# Side-chain choices in a minibinder against an AraC effector-binding domain

A glutamate sits on a strand among the aromatic side chains of this binding site, which belongs to an AraC effector-binding domain-containing protein from Actinomycetes. A 92-residue minibinder meets the site mainly through its first helix. Every structure and outcome here is computed, and none has been measured experimentally.

Target sequence: MTTSAPPQLITTTATTTAVVRGVVAMAELPAFYDRVFGTLPGVLAAQGVEVTGPAFGLYRGIPAETVDLEVGFPTDRPVADDGEVTAGGLPAGRVARAVHSGSFDGLGPAWQDLAGWIAGQGLRPGDTFWEVYLTEPSPEMDPRDLRTELNWVVS

Starting binder: SNMFLIIFGLLFLLAFYDLFIKNSVEKSKKFLLIFLDALEEYFPEEMNDEKREELERLKEMVDRATSHSDVDRAERRIKNLFKRLKEAARRR

Here is the predicted structure of the unmutated complex.
Amino acid sequence: MTTSAPPQLITTTATTTAVVRGVVAMAELPAFYDRVFGTLPGVLAAQGVEVTGPAFGLYRGIPAETVDLEVGFPTDRPVADDGEVTAGGLPAGRVARAVHSGSFDGLGPAWQDLAGWIAGQGLRPGDTFWEVYLTEPSPEMDPRDLRTELNWVVS
Amino acid sequence: SNMFLIIFGLLFLLAFYDLFIKNSVEKSKKFLLIFLDALEEYFPEEMNDEKREELERLKEMVDRATSHSDVDRAERRIKNLFKRLKEAARRR
């Protein structure tokens, strides 16, 4: 059993993604995730676009009654547009990163801890932040074994 | 269609609440009412009469809240209802 590492400041490179983007009412977020993950893998398979890493959700701006987000997968090349599915990217640049180990019930406190760490480092949080679901969540998995990478663009 | 993904989205809403909303009593109350409506919408088969009555009592508790302590107490009970709905949905 390993404990989570402390937050880090890293430099990332741009990553090509396949996503669905939406400006979604907060109450509709669960249905949005369900629809995207129910649709996107089939579109990628039909185009022969290969998933190169875990699923993620990327958020732009401070959420309010609506949330501006992209949900999807990193890919080996840009997907061709197909309905809601489009190519996107994870940003290059300075990123504050932490890994949350454990159930998703702990994810909110983990984000709060990262936000506090950013402030304590004298850094400015940017408008873009994202979660990478390092373990594939499934009904069979022990929630204590879940790992989620938290990423926040900083300056 | 996928209950696991629905639960995933509801957990994201709670993370958003913790990060951006919890510092304001009024914003917290609005969020918690929205979250309770989402539980009712997304767990229709698990929401029996007993749980529906509990949900209505929680809405009243949120409506009456005037302090961060009141809101925190309501939040904890709402999270407990969500936990029990998640467990019921997994057994289905």
């Amino acid at each position: 059993m390993t404990t989570s590492a402390p937050p880090q400041l890293i430099t990332t490179t741009a990553t090509t993604t396949a996503v669905v983007r939406g400006v979604v009412a907060m109450a509709e977020l669960p249905a949005f995730y369900d629809r995207v993950f129910g649709t996107l893998p089939g579109v990628l398979a039909a185009q022969g676009v290969e998933v190169t890493g875990p699923a993620f959700g990327l958020y732009r701006g401070i959420p309010a009654e609506t949330v501006d987000l992209e949900v999807g997968f990193p890919t080996d090349r840009p997907v061709a547009d197909d309905g809601e599915v489009t190519a996107g990217g994870l940003p290059a640049g300075r990123v504050a990163r932490a890994v949350h180990s454990g159930s998703f019930d702990g994810l909110g406190p983990a984000w709060q801890d990262l936000a506090g760490w950013i402030a304590g480092q004298g850094l400015r949080p940017g408008d873009t932040f994202w979660e990478v679901y390092l373990t594939e969540p499934s009904p069979e998995m022990d929630p204590r074994d879940l790992r989620t990478e938290l990423n926040w663009v900083v300056s | 269609s996928n209950m696991f993904l629905i639960i995933f989205g509801l957990l994201f809403l709670l993370a958003f609440y913790d990060l951006f909303i919890k510092n304001s009593v009024e914003k917290s109350k609005k969020f918690l009412l929205i979250f309770l409506d989402a539980l009712e919408e997304y767990f229709p088969e698990e929401m029996n009469d007993e749980k529906r009555e509990e949900l209505e009592r929680l809405k009243e508790m949120v409506d009456r809240a005037t302090s961060h302590s009141d809101v925190d107490r309501a939040e904890r009970r709402i999270k407990n209802l969500f936990k029990r709905l998640k467990e019921a949905a997994r057994r289905r």

Each design is compared with the reference, meaning the best design so far, initially the starting binder.

## 1. L10Y

Does L10Y give stronger predicted binding than the reference?

Prediction: No, binding is expected to weaken.

Binder Leu10, in helix 1, rests against target Pro30. With tyrosine there, the binder cannot be placed reliably, so the new contacts are unknown. The larger, stiffer side chain may fit poorly against the proline. Leu10 stays.

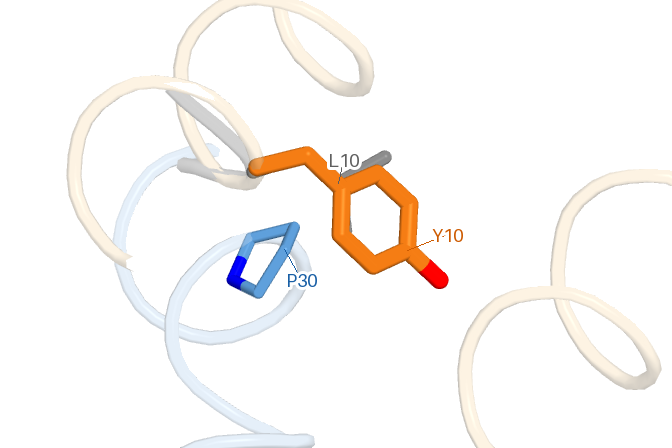
L10Y beside target Pro30, with the old side chain gray, the new one orange and the target blue. The close-ups each come from a single predicted structure, whose polar contacts are dashed; the description keeps to bonds found in a majority of the models.

## 2. F8D

How should the F8D design rank against the reference?

Prediction: Below the reference in computed binding.

Binder Phe8, in helix 1, nestles among target Tyr33, Phe104 and Tyr133. The aspartate design yields no trustworthy complex. A short, negatively charged side chain probably loses the packing and pays to shed its water among these rings. Phe8 is retained.

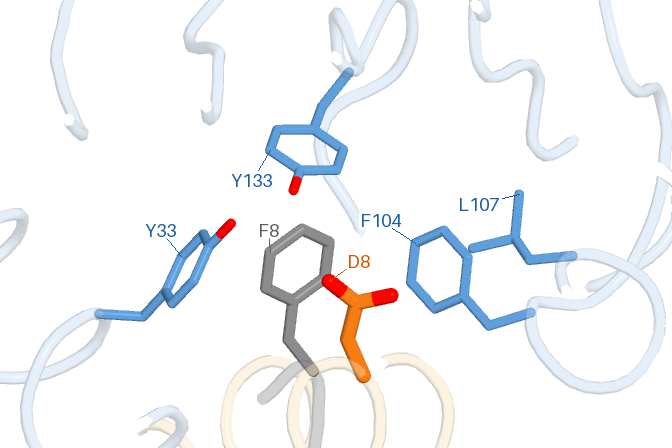
F8D with target Tyr33, Phe104, Leu107 and Tyr133.

## 3. E41R

Should E41R go into the affinity-maturation round?

Prediction: Yes, it seems to boost modelled binding.

Binder Glu41, in helix 2, lies near target Glu28, putting two negative charges together. Arg41 forms a salt bridge with that same residue, so the gain probably comes from turning repulsion into attraction. This design becomes the reference.

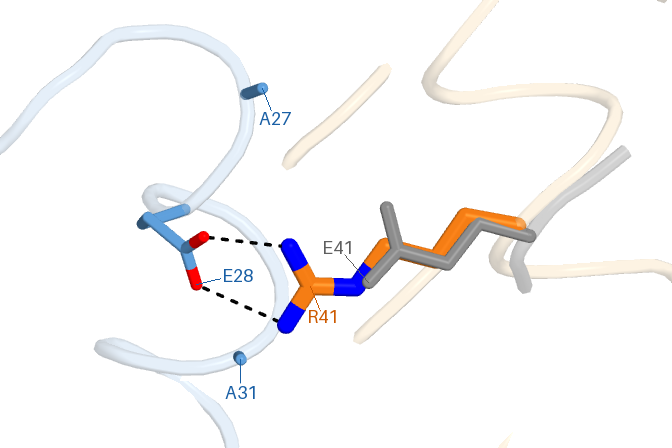
E41R with target Ala27, Glu28 and Ala31.

## 4. A15L and D18E

Are A15L and D18E together an upgrade over the reference?

Prediction: No, they are a downgrade in predicted binding.

In binder helix 1, Ala15 touches target Leu107, while Asp18 lies against target Gly108 and has a backbone hydrogen bond with Gln112. Both mutations lengthen a side chain, and the binder's placement becomes uncertain. Crowding against this target helix is plausible, but neither mutation can be blamed alone. Both are dropped.

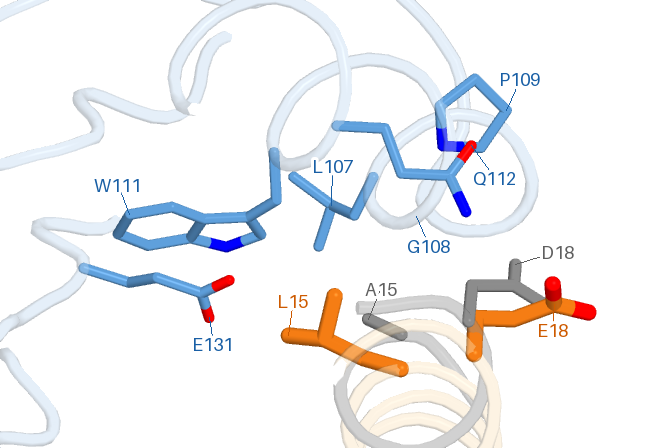
A15L and D18E with target Leu107, Gly108, Pro109, Trp111, Gln112 and Glu131.

## 5. I6R

Is there reason to worry about what I6R does to predicted binding?

Prediction: Yes, binding is expected to worsen sharply.

Binder Ile6, in helix 1, sits against target Pro30 and Asp34. Arginine might seem a natural partner for the aspartate, but no dependable arrangement emerges. Compact hydrophobic packing appears to matter more here than a possible charge pair. Ile6 stays.

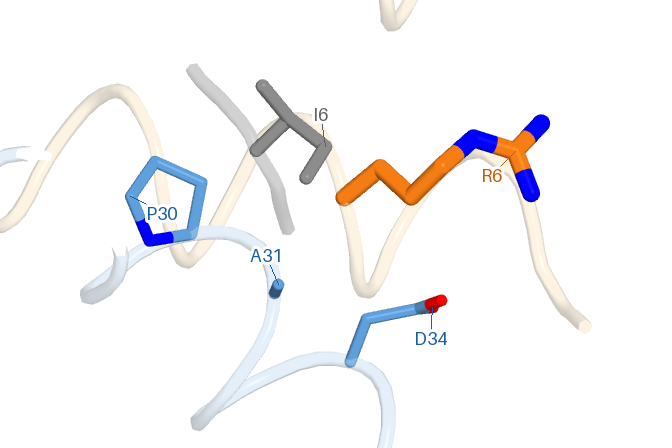
I6R with target Pro30, Ala31 and Asp34.

## 6. F16A

Does F16A damage modelled binding to the target?

Prediction: It doesn't; computed binding is about the same.

Binder Phe16, in helix 1, reaches target Tyr59, Pro63, Val67 and Phe129, whereas alanine reaches only Pro63. The contacts do not explain why losing the ring costs so little. The reference keeps Phe16.

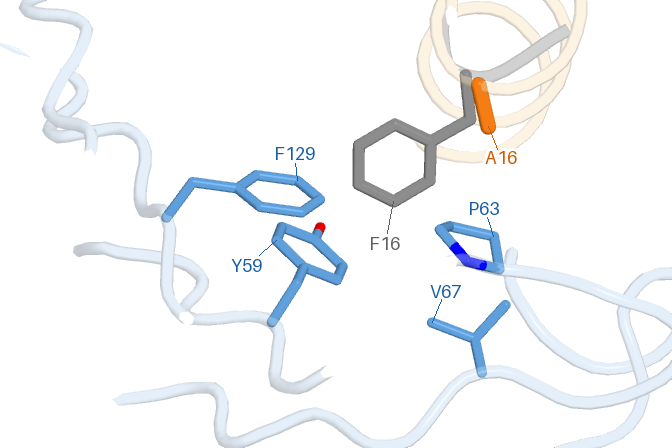
F16A with target Tyr59, Pro63, Val67 and Phe129.

## 7. F8W

Does F8W give stronger predicted binding than the reference?

Prediction: No, modelled binding roughly matches the reference.

Like the phenylalanine it replaces, binder Trp8 contacts target Phe104 and Tyr133, but it trades Tyr33 for Pro137. The larger ring seems to shift the packing without improving it, and it is not carried forward.

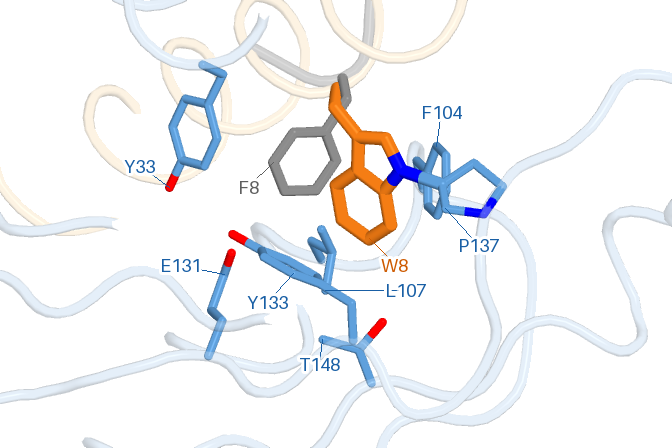
F8W among target residues including Tyr33, Phe104, Tyr133 and Pro137.

## 8. L13M

How should the L13M design rank against the reference?

Prediction: Above the reference in computed binding.

Binder Leu13, in helix 1, touches target Met26 and Leu29. Methionine keeps both and adds Ala27 and Pro30 of the same target helix, while binder Phe16 gains contact with target Met26. The longer, unbranched side chain probably follows this surface more closely. This design becomes the reference.

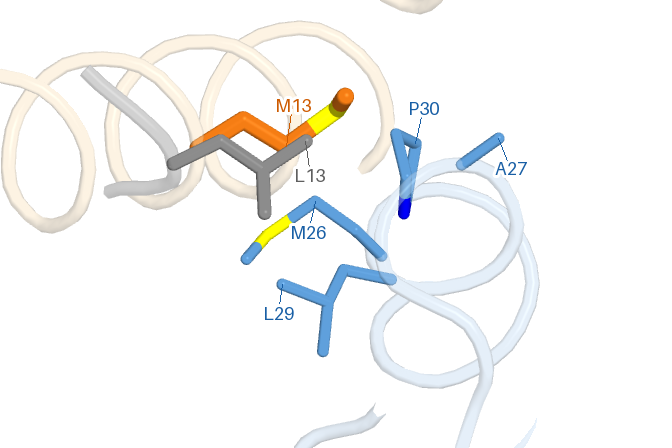
L13M with target Met26, Ala27, Leu29 and Pro30.

## 9. D18Y

Should D18Y go into the affinity-maturation round?

Prediction: No, it seems to undermine modelled binding.

Binder Tyr18 keeps the contact with target Gly108 and adds Pro109, but lacks the aspartate's backbone hydrogen bond with target Gln112. Binder Ala15 also parts from target Leu107, and binder Leu19 from target Gln112. The bulky ring may push this end of helix 1 away. Asp18 stays.

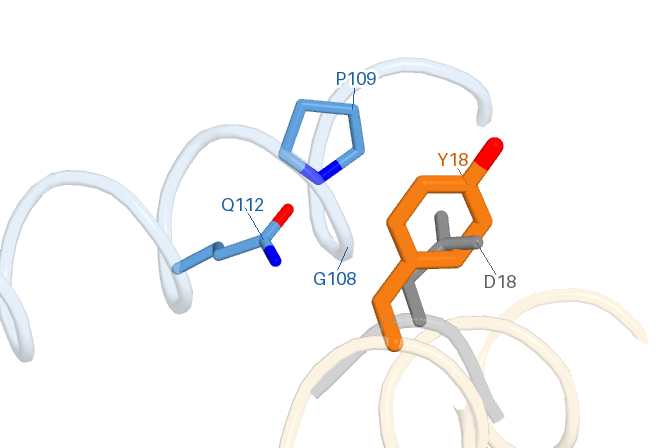
D18Y with target Gly108, Pro109 and Gln112.

## 10. L5W and F8K

Are L5W and F8K together an upgrade over the reference?

Prediction: Yes, they are an upgrade in predicted binding.

Binder Leu5, in helix 1, touches target Asp34 and Phe37; tryptophan instead spans Tyr33, Phe37, Tyr133 and Pro137. Binder Phe8 contacts target Phe104, Tyr133 and Pro137 in this reference. Lysine keeps the first two, adds target Leu107 and forms a salt bridge with Glu131, the site's strand glutamate.

Neighbours shift too: binder Phe4 exchanges target Ser138 for Phe104 and Leu146, binder Phe12 gains target Leu29, and binder Phe16 loses target Leu29 and Val67.

Unlike the aspartate of F8D, lysine offers a long hydrocarbon stem for the rings and a charge opposite to the glutamate's. That may explain the contrast, although neither mutation is tested alone. Both enter the reference.

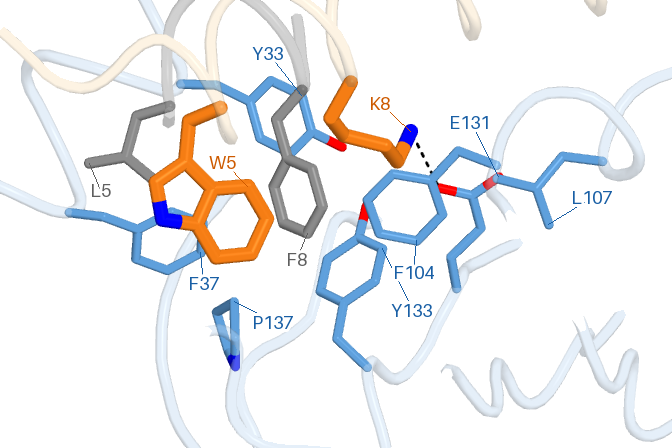
L5W and F8K with target Tyr33, Phe37, Phe104, Leu107, Glu131, Tyr133 and Pro137.

## 11. M13D and Y42A

Is there reason to worry about what M13D and Y42A together do to predicted binding?

Prediction: Yes, binding is expected to be far weaker.

Binder Met13 covers target Met26, Ala27 and Pro30, but aspartate retains only Met26. Binder Tyr42, in helix 2, leans on target Pro30 and Ala31 and hydrogen bonds to the backbone of Ala27 and Ala31; alanine makes no lasting contact. Binder Ala38 gains target Ala27, while binder Arg90 loses target Pro143.

Both mutations probably loosen the hold on one target helix, though their shares cannot be separated. Neither is kept.

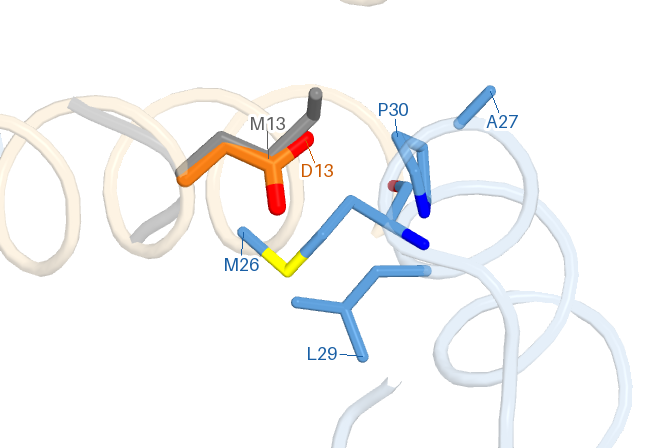
M13D with target Met26, Ala27, Leu29 and Pro30.

## 12. S1R

Does S1R damage modelled binding to the target?

Prediction: It doesn't; computed binding holds roughly steady.

Ser1, at the binder's amino terminus, only grazes target Asp34, and arginine does likewise. Binder Phe12 gains contact with target Met26, to no evident benefit. The chain end may be too mobile to hold a salt bridge. Ser1 stays.

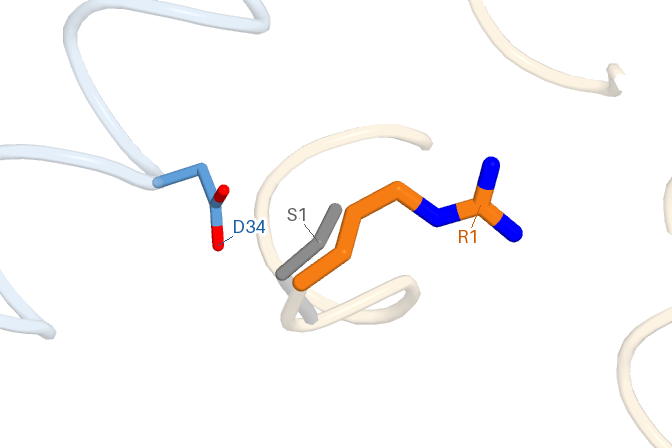
S1R with target Asp34.

## 13. F12Q

Does F12Q give stronger predicted binding than the reference?

Prediction: Yes, much stronger binding is expected.

Binder Phe12, in helix 1, lies against target Leu29, Tyr59 and Phe129. Glutamine keeps the first two and hydrogen bonds to target Glu131. Binder Lys8 gains packing with target Tyr33 and a hydrogen bond to Tyr133, and binder Phe16 regains target Leu29. Binder Trp5 and Arg90 lose target Pro137 and Pro143, respectively.

An amide can donate a hydrogen bond that a phenyl ring cannot, so the gain probably reflects a better-satisfied polar network around the glutamate. This design becomes the reference.

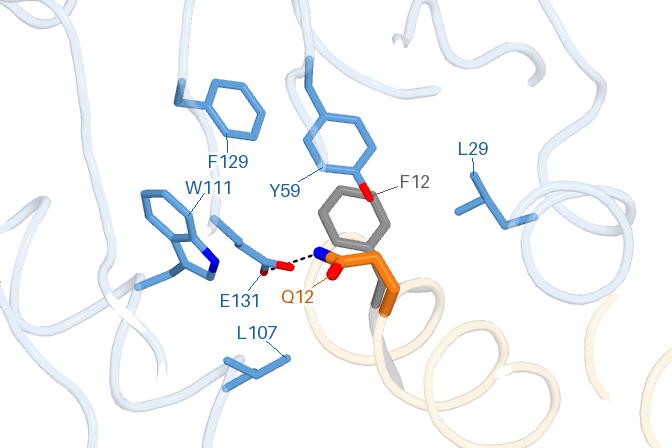
F12Q with target Leu29, Tyr59, Leu107, Trp111, Phe129 and Glu131.

## 14. F4Y

How should the F4Y design rank against the reference?

Prediction: About level with the reference in computed binding.

Binder Phe4, in helix 1, meets target Phe104, Pro137 and Leu146, and tyrosine gives up the last of these. Meanwhile, binder Trp5 picks up target Asp34 and Pro137, and binder Asp18 picks up target Gly108. These small shifts may cancel. Phe4 is retained.

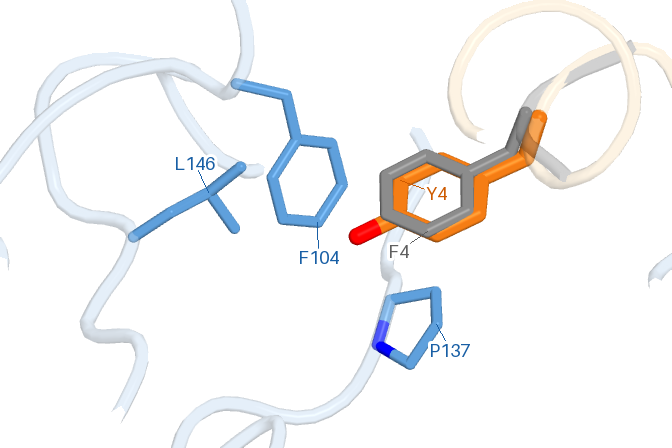
F4Y with target Phe104, Pro137 and Leu146.

## 15. S1K

Should S1K go into the affinity-maturation round?

Prediction: It is optional, as modelled binding seems unaffected.

Binder Ser1 brushes target Asp34, while lysine settles on no target residue. As with arginine, a positive side chain at this terminus appears to add little. The reference is unchanged.

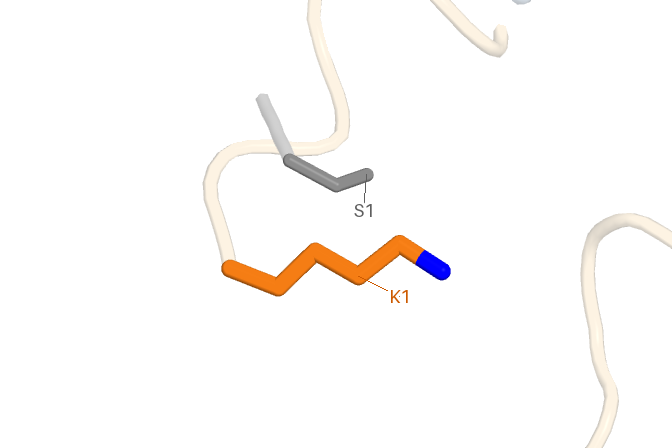
S1K, with the old binder laid onto the new pose and no target residue near enough to draw.

## What the predictions favor

The best design carries L5W, F8K, F12Q, L13M and E41R. It ranks far above the start in predicted binding, and its interface is modelled with confidence.

Final binder: SNMFWIIKGLLQMLAFYDLFIKNSVEKSKKFLLIFLDALERYFPEEMNDEKREELERLKEMVDRATSHSDVDRAERRIKNLFKRLKEAARRR

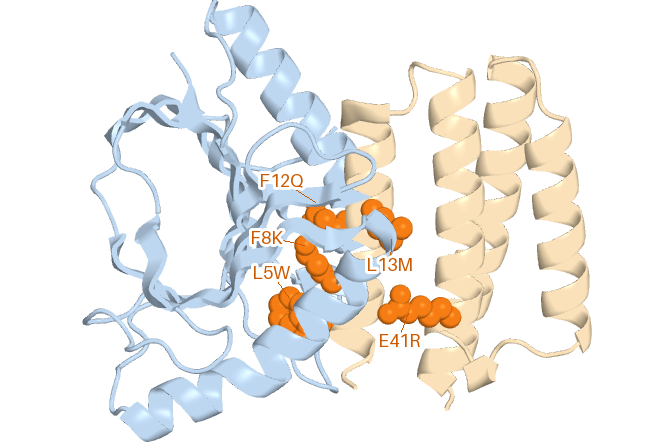
The final complex, with the target pale blue, the binder pale orange and the side chains that differ from the start as orange spheres.

The predictions favor a largely hydrophobic first helix with polar partners for target Glu131: lysine at binder position 8 and glutamine at 12. Around them, binder Phe4, Trp5, Leu11, Leu19 and Phe20 meet the target's aromatic residues, although Trp5 and Lys8 are supported only as a pair and the last three are never varied.

Against the target helix bearing Pro30, the favored binder residues are aliphatic Ile6 and Leu10, flexible Met13, hydrogen-bonding Tyr42 and positive Arg41, which faces target Glu28. Binder position 1 tolerates arginine or lysine, position 4 tyrosine and position 16 alanine.

In the binder, the predictions argue against acidic side chains at 8 and 41, arginine at 6, and tyrosine at 10 or 18. They also disfavor enlarging 15 and 18 together, or combining aspartate at 13 with alanine at 42.